Nanobody edits against a caspase family protein from Enterobacteriaceae

The surface that the nanobody covers is a run of strand and loop flanked by two helices, where exposed backbone lies among charged and polar side chains. The target is a caspase family protein from Enterobacteriaceae, and the sequence shown may be a single domain of it. All structures and binding outcomes here come from computation, and none is an experimental measurement.

Target sequence: AETRVALVLGSGTYQTNPLPNALNNAGLIAQTLRDLGFSTVEGADLPQAELRGAVANFMTKVREAGPDSIIFVYLSGLGLQHD

Starting nanobody (VHH) sequence: QVQLQESGGGLVQAGGSLRLSCAASGRTSSLLAMGWFRQAPGKEREFVAAVRLGDGSTYYADSVKGRFTISRDNAKNTVFLQMNSLKPEDTAVYYCAGSSIFTDDDPLDGIHYWGKGTQVTVSS

Modelled complex:
């Protein structure tokens, strides 16, 4: 059986124009993925340093899951920050 | 921005039971998991139990499996720890913990919030 690993990150507070319901959407996605047999790495409204930590944790799980695994990434509210 | 408040600690005879409560207030929508750690005098704080708030999945340290049960009441933003068959070795300060990160193999890795603790003392 193939291993299923997902990263689900939601944030509604980092944007100059915050996305409504971003955390609700991430929560719904995470639960749906778990119902489909995914092991999840989840983060809610994380600052940048913790986001990087969650991604690193996820990448470790992907490496441990092997080449035939199914990988899913859901990111909500993160793409509008520019430095 | 999340406050955690424990209650229910106390003194109990070996073989007895206690139920701990932890109420979360503030911006609780960012909590993905809650649980319990404990620290006995002179020892490191150790994981006891955790629950994923979204679906109620539970996780336990081996030392408490079969004796302790964690549960949640999401409507009240509260988790409970039912502690049965208590042993003197269970004597510790019990801390509620909360996290905005969740993983299945380490559900409280990266703890974001701690309660102040509640003392549990089990006499022989």
């Amino acid at each position: 059986a193939e291993t299923r690993v997902a990263l689900v990150l939601g944030s509604g507070t980092y944007q100059t124009n915050p996305l409504p319901n971003a955390l609700n959407n991430a929560g719904l996605i995470a639960q749906t993925l778990r119902d489909l047999g995914f092991s999840t790495v989840e983060g809610a409204d994380l600052p940048q340093a913790e986001l990087r930590g969650a991604v690193a944790n996820f990448m470790t799980k992907v490496r441990e899951a092997g080449p035939d695994s199914i990988i899913f990434v859901y990111l909500s509210g993160l793409g509008l920050q520019h430095d | 921005q999340v406050q955690l408040q424990e209650s229910g600690g106390g003194l109990v005879q070996a073989g007895g039971s206690l139920r701990l409560s932890c109420a979360a207030s503030g911006r609780t929508s960012s909590l993905l998991a809650m649980g319990w750690f404990r620290q006995a005098p002179g020892k490191e704080r150790e994981f006891v139990a955790a629950v994923r708030l979204g679906d109620g999945s539970t996780y336990y340290a081996d030392s408490v499996k079969g004796r302790f049960t964690i549960s949640r009441d999401n409507a009240k933003n509260t988790v409970f720890l039912q502690m049965n068959s208590l042993k003197p070795e269970d004597t510790a300060v019990y801390y509620c913990a909360g996290s905005s990160i969740f993983t299945d193999d380490d559900p409280l890795d990266g703890i974001h919030y701690w309660g102040k603790g509640t003392q549990v003392t089990v006499s022989s």

Residues are numbered sequentially along each chain, without an antibody numbering scheme. Edits are always in the binder, and each candidate is made from and compared with the baseline, the best design so far. In the starting design, CDR1 rests on target residues E42 to A44, CDR2 faces the helix carrying Q31 and R34, and CDR3 runs along the strand and reaches E50 and K61 on the other helix.

1. R52K+F102L+T103I is predicted to be harmless, with no clear gain. In CDR2, R52 hydrogen-bonds to target Q31, lies against R34 and forms a salt bridge with E42, whereas lysine finds no stable partner. In CDR3, L102 keeps its hold on target E42 but leaves R34, and I103 trades target V41 and K61 for N57. The pose shifts, and new hydrogen bonds from binder S29 and R72 may offset the losses. The baseline stays.

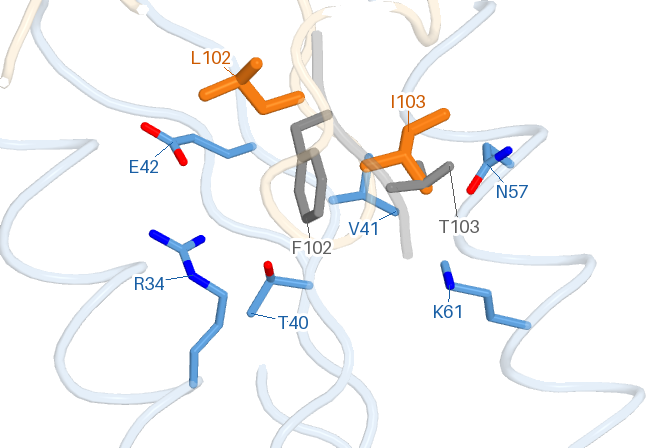
F102L and T103I near target R34, V41, E42, N57 and K61, with old side chains in gray, new ones in orange and target residues in blue. Here and below, any dashes link polar atoms that lie close in one sampled model; some don't hold up in repeat predictions, and the text doesn't count them.

2. L32I, in CDR1, is predicted to weaken binding and is not kept. Leucine and isoleucine both sit against target E42, G43 and A44, so the contacts do not explain the loss. Branching closer to the backbone may suit this flat stretch less well.

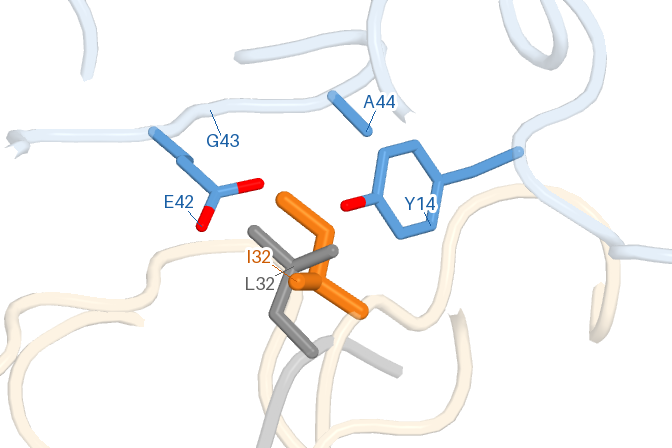
L32I beside target E42, G43 and A44.

3. R52N+S100R+F102Y is predicted to diminish binding, so the baseline stands. The short N52 only grazes target R34 and loses Q31 and E42. In CDR3, R100 keeps the backbone hydrogen bond to target A44 and adds a salt bridge to E50, while Y102 makes the same contacts as phenylalanine. Binder D104 loses its salt bridge to target R34. The losses around that residue may outweigh the new charge pair.

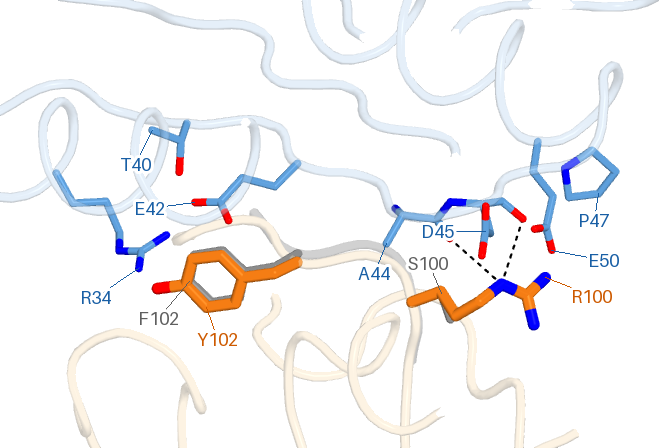
S100R and F102Y with target R34, E42, A44, D45 and E50.

4. G54R is predicted to strengthen binding and becomes the baseline. Glycine at this CDR2 position hardly reaches target Q31. Arginine lies along the helix against target G27, L28 and Q31, and hydrogen-bonds to N24 and the backbone of G27. Because target G27 has no side chain, it probably leaves room for a long residue to settle close to the helix. The gain comes even though binder D104 loses hydrogen bonds to target S39 and T40.

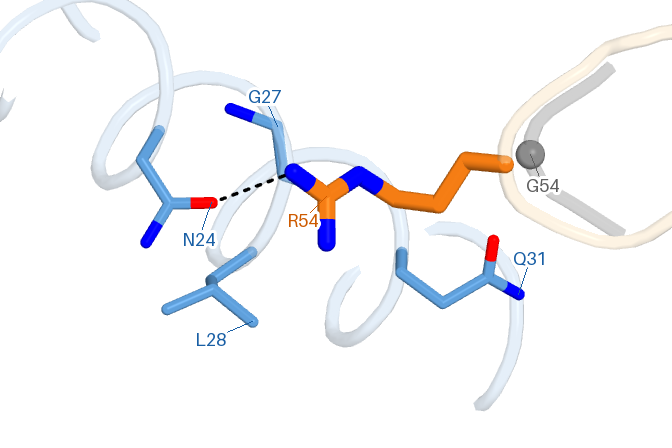
G54R beside target N24, G27, L28 and Q31.

5. R54T+I101T+D105N is predicted to be very harmful and is discarded. The model cannot place this candidate reliably, so only the old contacts offer clues. Threonine is probably too short to follow R54 along the target helix, T101 offers less hydrophobic surface where I101 meets target L46, and N105 lacks the charge that pairs D105 with target K61. Any of these could contribute.

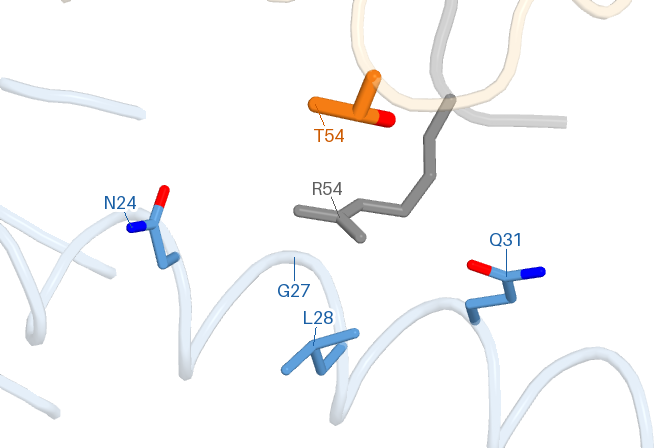
R54T with target N24, G27, L28 and Q31.

6. L32F+Y59F+D104L is predicted to weaken binding sharply, leaving the baseline in place. No dependable pose emerges. The edits put a bulky ring where L32 meets target E42 to A44, remove the CDR2 hydroxyl that hydrogen-bonds to target R34, and remove the CDR3 carboxylate paired with that same arginine. Crowding and the loss of polar partners are both plausible causes.

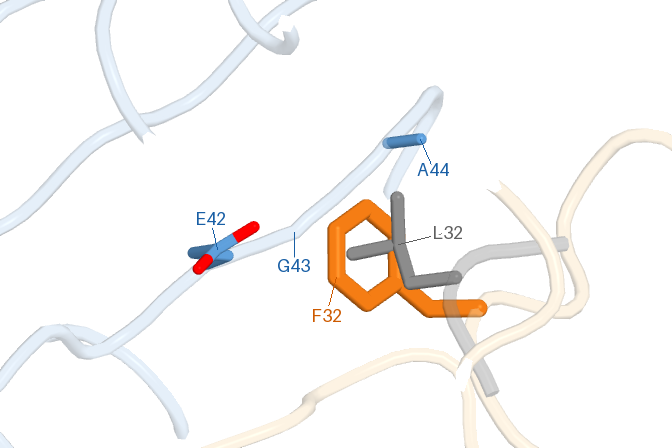
L32F with target E42, G43 and A44.

7. R52W alone is predicted to diminish binding greatly and is rejected. The binding mode becomes uncertain. Arginine reaches target Q31 and E42 while lying against R34, despite their like charges. Tryptophan cannot form the salt bridge to target E42, and its rigid ring may also be too broad for this polar site.

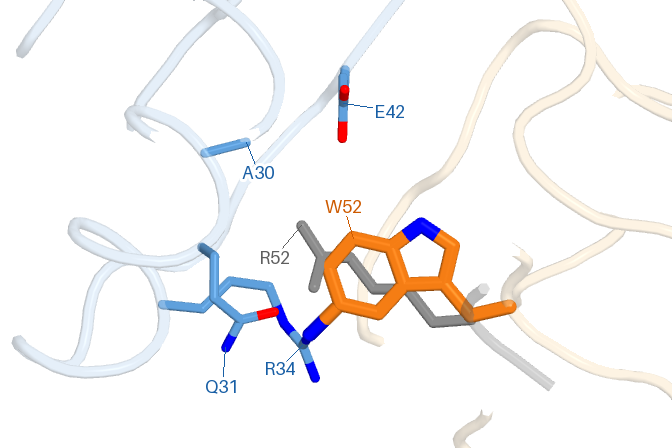
R52W with target Q31, R34 and E42.

8. L32F+S100R+F102Q is predicted to be severely harmful, and the baseline is unchanged. Again there is no trustworthy pose. All three positions normally line target E42 to A44, and F102 also rests on target R34. Candidate 6 shares both L32F and the uncertain placement, which casts suspicion on a ring at position 32, although neither candidate isolates it.

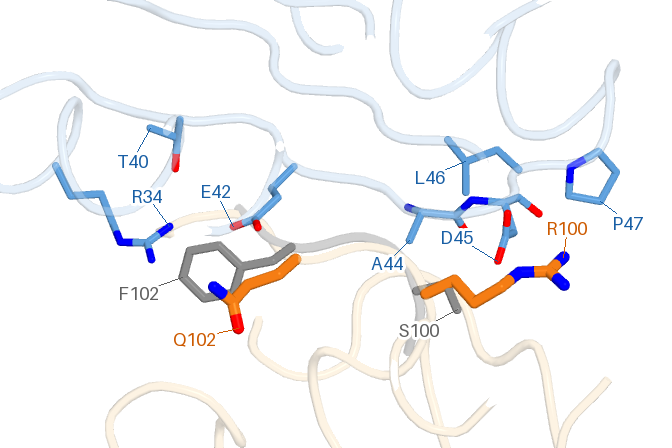
S100R and F102Q with target R34, E42, A44 and P47.

9. R52N+S100R+H112S is predicted to weaken binding substantially and is dropped. In CDR3, R100 lies against target P47 and pairs with E50, and S112 hydrogen-bonds to E50 where histidine rested on it. In CDR2, N52 gives up target Q31 and E42, while binder R54 leaves L28 and the G27 backbone and pairs with E42 instead. Removing R52 may thus disturb a neighbor's grip on the helix as well.

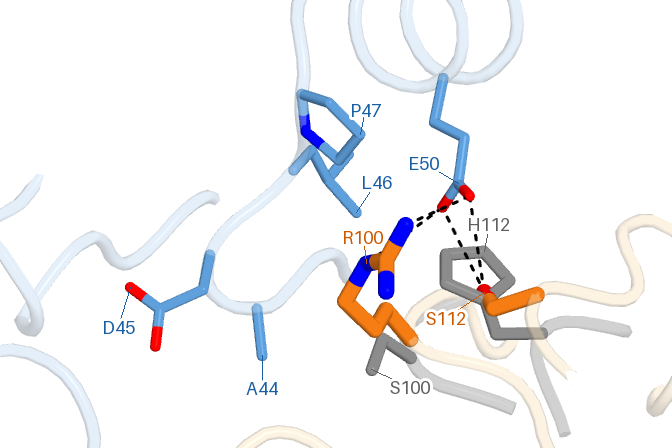
S100R and H112S with target A44, P47 and E50.

10. S30T is predicted to leave binding essentially unchanged, and the baseline keeps serine. Both residues at this CDR1 position touch target D45 in the loop after the strand. The extra methyl group appears to be accommodated without finding a new partner.

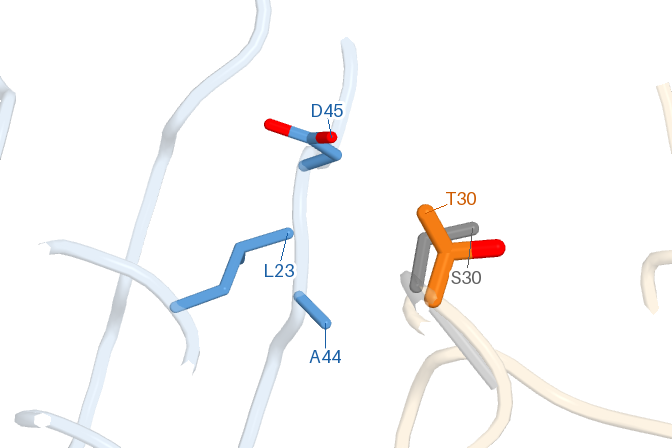
S30T near target A44 and D45.

11. R27Q+S30I+R52G is predicted to diminish binding markedly and is not carried forward. The CDR1 edits alter little, since R27 only brushes target T13, Q27 has no lasting contact, and I30 still touches target D45. G52 loses all of the arginine's contacts. As in candidate 9, binder R54 turns to target E42 and gives up L28 and the G27 backbone, making position 52 the likeliest source of the loss.

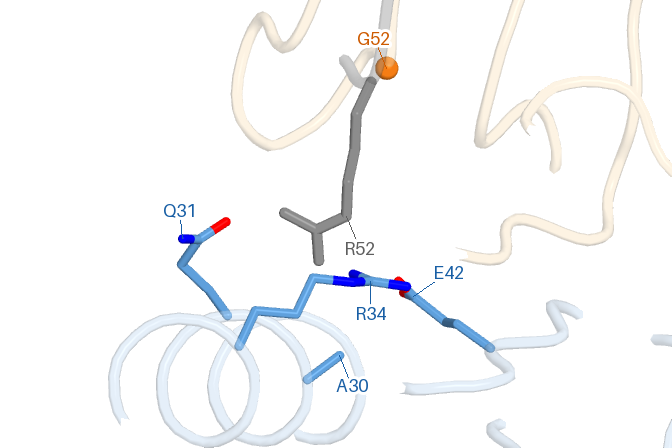
R52G with target Q31, R34 and E42.

12. S100R+G110L+H112S is predicted to boost binding, and all three CDR3 edits enter the baseline. R100 retains the backbone bond to target A44, rests on P47 and forms a salt bridge with E50, which also hydrogen-bonds to S112. Leucine covers target G53, where binder G110 had no steady contact. Binder I101 and T103 gain target A54 and N57, extending the hold on this helix. Candidate 9 shares S100R and H112S, so the difference lies in keeping R52, adding L110, or both.

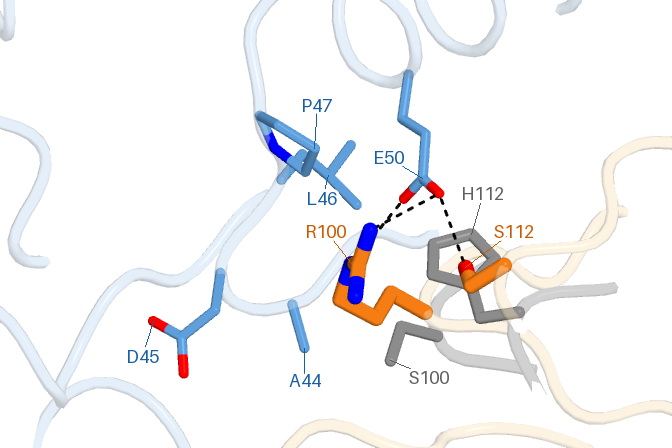
S100R and H112S beside target A44, P47 and E50.

13. R27L+D55Q+R100Q is predicted to be highly harmful, so the baseline holds. L27 gains contact with target T13, but in CDR2 Q55 only skims target Q31, which aspartate rested against. Q100 hydrogen-bonds to the backbone of target A44 and D45 yet loses P47 and the E50 salt bridge. Binder R54 also loses target G27 and L28. The contacts gained apparently cannot make up for a looser hold on both helices.

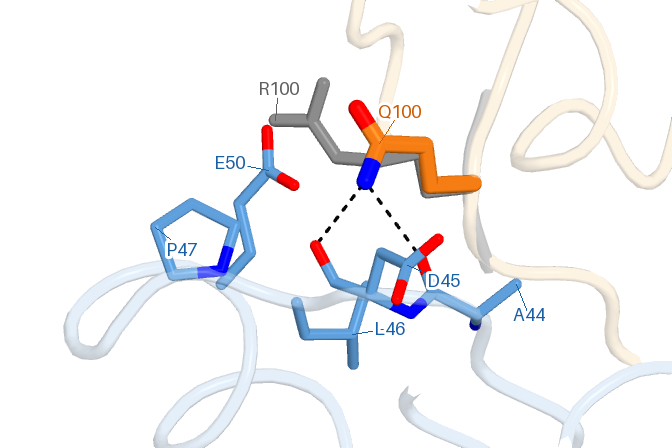
R100Q with target A44, D45, P47 and E50.

14. R52S+R54Q+D109E is predicted to weaken binding heavily and is set aside. S52 has no stable contact, and Q54 lies only loosely by target G27 and R34, without the backbone hydrogen bond. Binder D55 and Y59 also lose target Q31 and R34. In CDR3, E109 preserves the aspartate's hydrogen bond to target N57, so the near-complete release of CDR2 is the more likely cause.

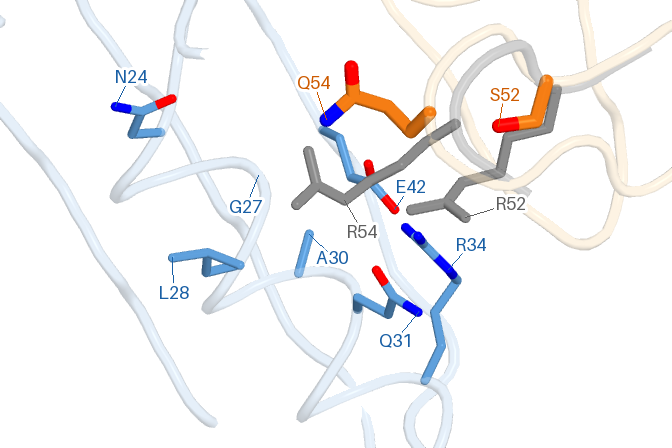
R52S and R54Q with target G27, L28, Q31, R34 and E42.

15. D104L is predicted to diminish binding and is not adopted. In the current baseline, this CDR3 aspartate hydrogen-bonds to target S39 and the T40 backbone and forms a salt bridge with K61. Leucine keeps the backbone-to-backbone bond with target T40 and leans on R34, but cannot make the side-chain polar bonds. Binder D105 picks up target S39, seemingly without full compensation. This end of the strand appears to prefer a carboxylate to a hydrophobic group.

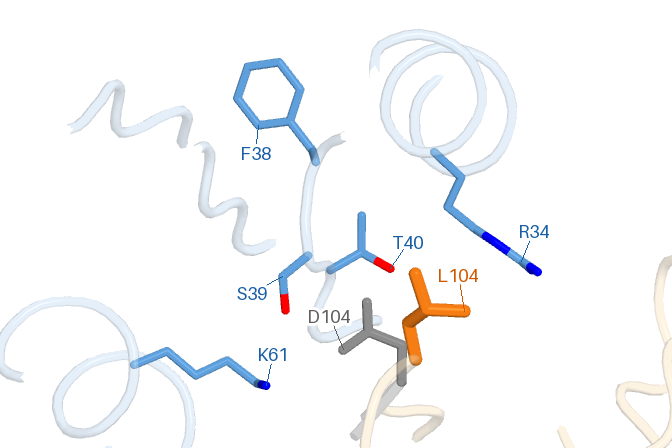
D104L with target R34, S39, T40 and K61.

16. R54G+R100S+L110G is predicted to reduce binding strength greatly, and the baseline is retained. These reversions leave H112S as the only difference from the starting design. G54 loses target G27 and L28, S100 keeps only the backbone bond to A44, and G110 uncovers G53. A new salt bridge from binder R27 to target D45 does not make up the difference. The result suggests that S112 alone cannot sustain the earlier gains.

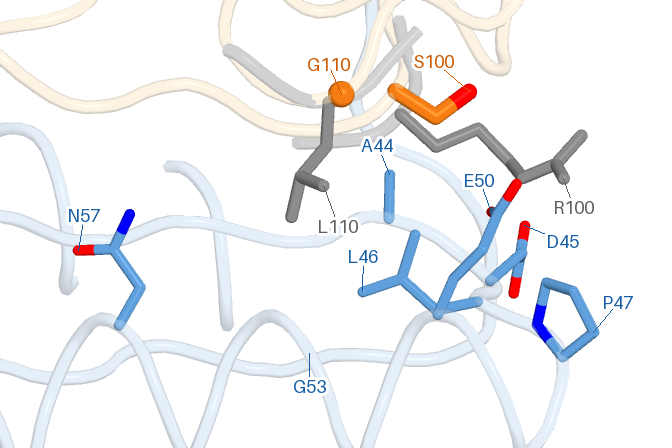
R100S and L110G with target A44, P47, E50 and G53.

17. S30T+F102L+T103R is predicted to be strongly harmful and is not kept. T30 preserves contact with target A44 and D45, while L102 retains only its backbone bond to E42. R103 loses the threonine's hydrogen bond to target N57 and brings a positive charge close to K61. Binder R52 also loses target Q31, R34 and E42. S30T and F102L each appear in earlier neutral candidates, so repulsion at position 103 is a reasonable suspect, though the baseline has since changed.

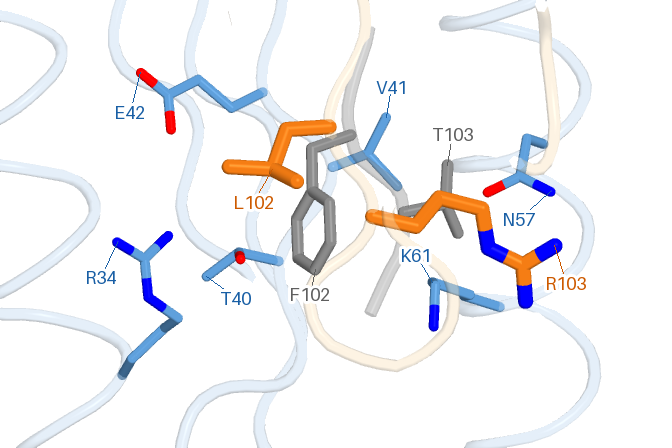
F102L and T103R with target R34, E42, N57 and K61.

18. Y59F+R100Y+L110N is predicted to weaken binding by a wide margin, and the baseline remains. F59 lacks the hydroxyl that bonds to target R34. Y100 keeps the backbone bond to target A44 but loses P47 and E50, and N110 leaves G53 and scarcely reaches N57. Binder I101 also loses target E50 and A54. CDR3 appears to loosen from this helix, but the loss cannot be assigned to one edit.

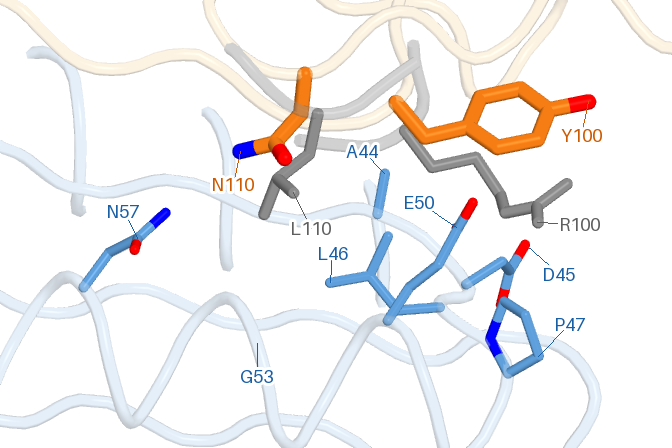
R100Y and L110N with target A44, P47, E50, G53 and N57.

The best design overall is candidate 12, which carries G54R+S100R+G110L+H112S relative to the start. It is predicted to bind far more strongly than the starting design, and its interface is modelled with confidence.

Final sequence: QVQLQESGGGLVQAGGSLRLSCAASGRTSSLLAMGWFRQAPGKEREFVAAVRLRDGSTYYADSVKGRFTISRDNAKNTVFLQMNSLKPEDTAVYYCAGSRIFTDDDPLDLISYWGKGTQVTVSS

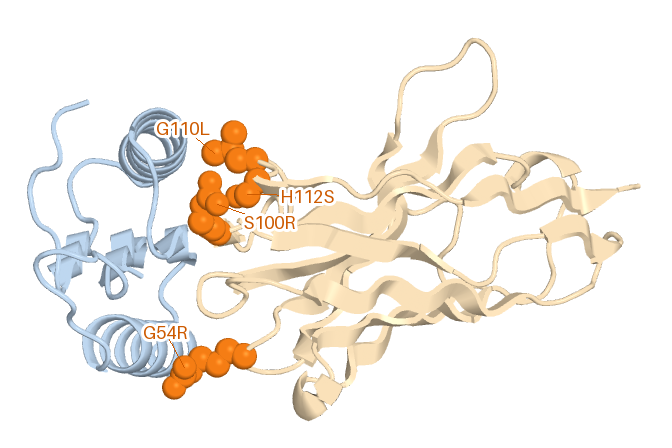
The whole final complex, with the target in pale blue, the binder in pale orange and the side chains that differ from the start as orange spheres.

The predictions favor a binder that follows the target's strand and grips both flanking helices. Along the strand and the loop after it, binder positions 104, 102 and 100 pair their backbones with target T40, E42 and A44. Leucine suits position 32, against target E42 to A44, and aspartate suits position 104, near target S39 and K61. Position 30 accepts serine or threonine.

On the helix carrying target Q31, the predictions favor arginine at binder position 54, lying over G27 and L28, which is the only gain traced to a single edit. They also favor keeping R52 between target Q31 and E42. Its replacement accompanies a predicted loss in every candidate except the lysine variant, whose pose shifts. On the helix carrying target E50, they favor R100 and S112 as partners for that glutamate, with the hydrophobic L110 over G53, although these edits are supported only as a group.

The predictions argue against isoleucine at binder position 32, tryptophan at 52 and leucine at 104, each tested alone. Combined edits also caution against a ring at 32, shorter side chains at 52 or 54, removal of the Y59 hydroxyl or the R100 charge, and a positive charge at 103 beside target K61.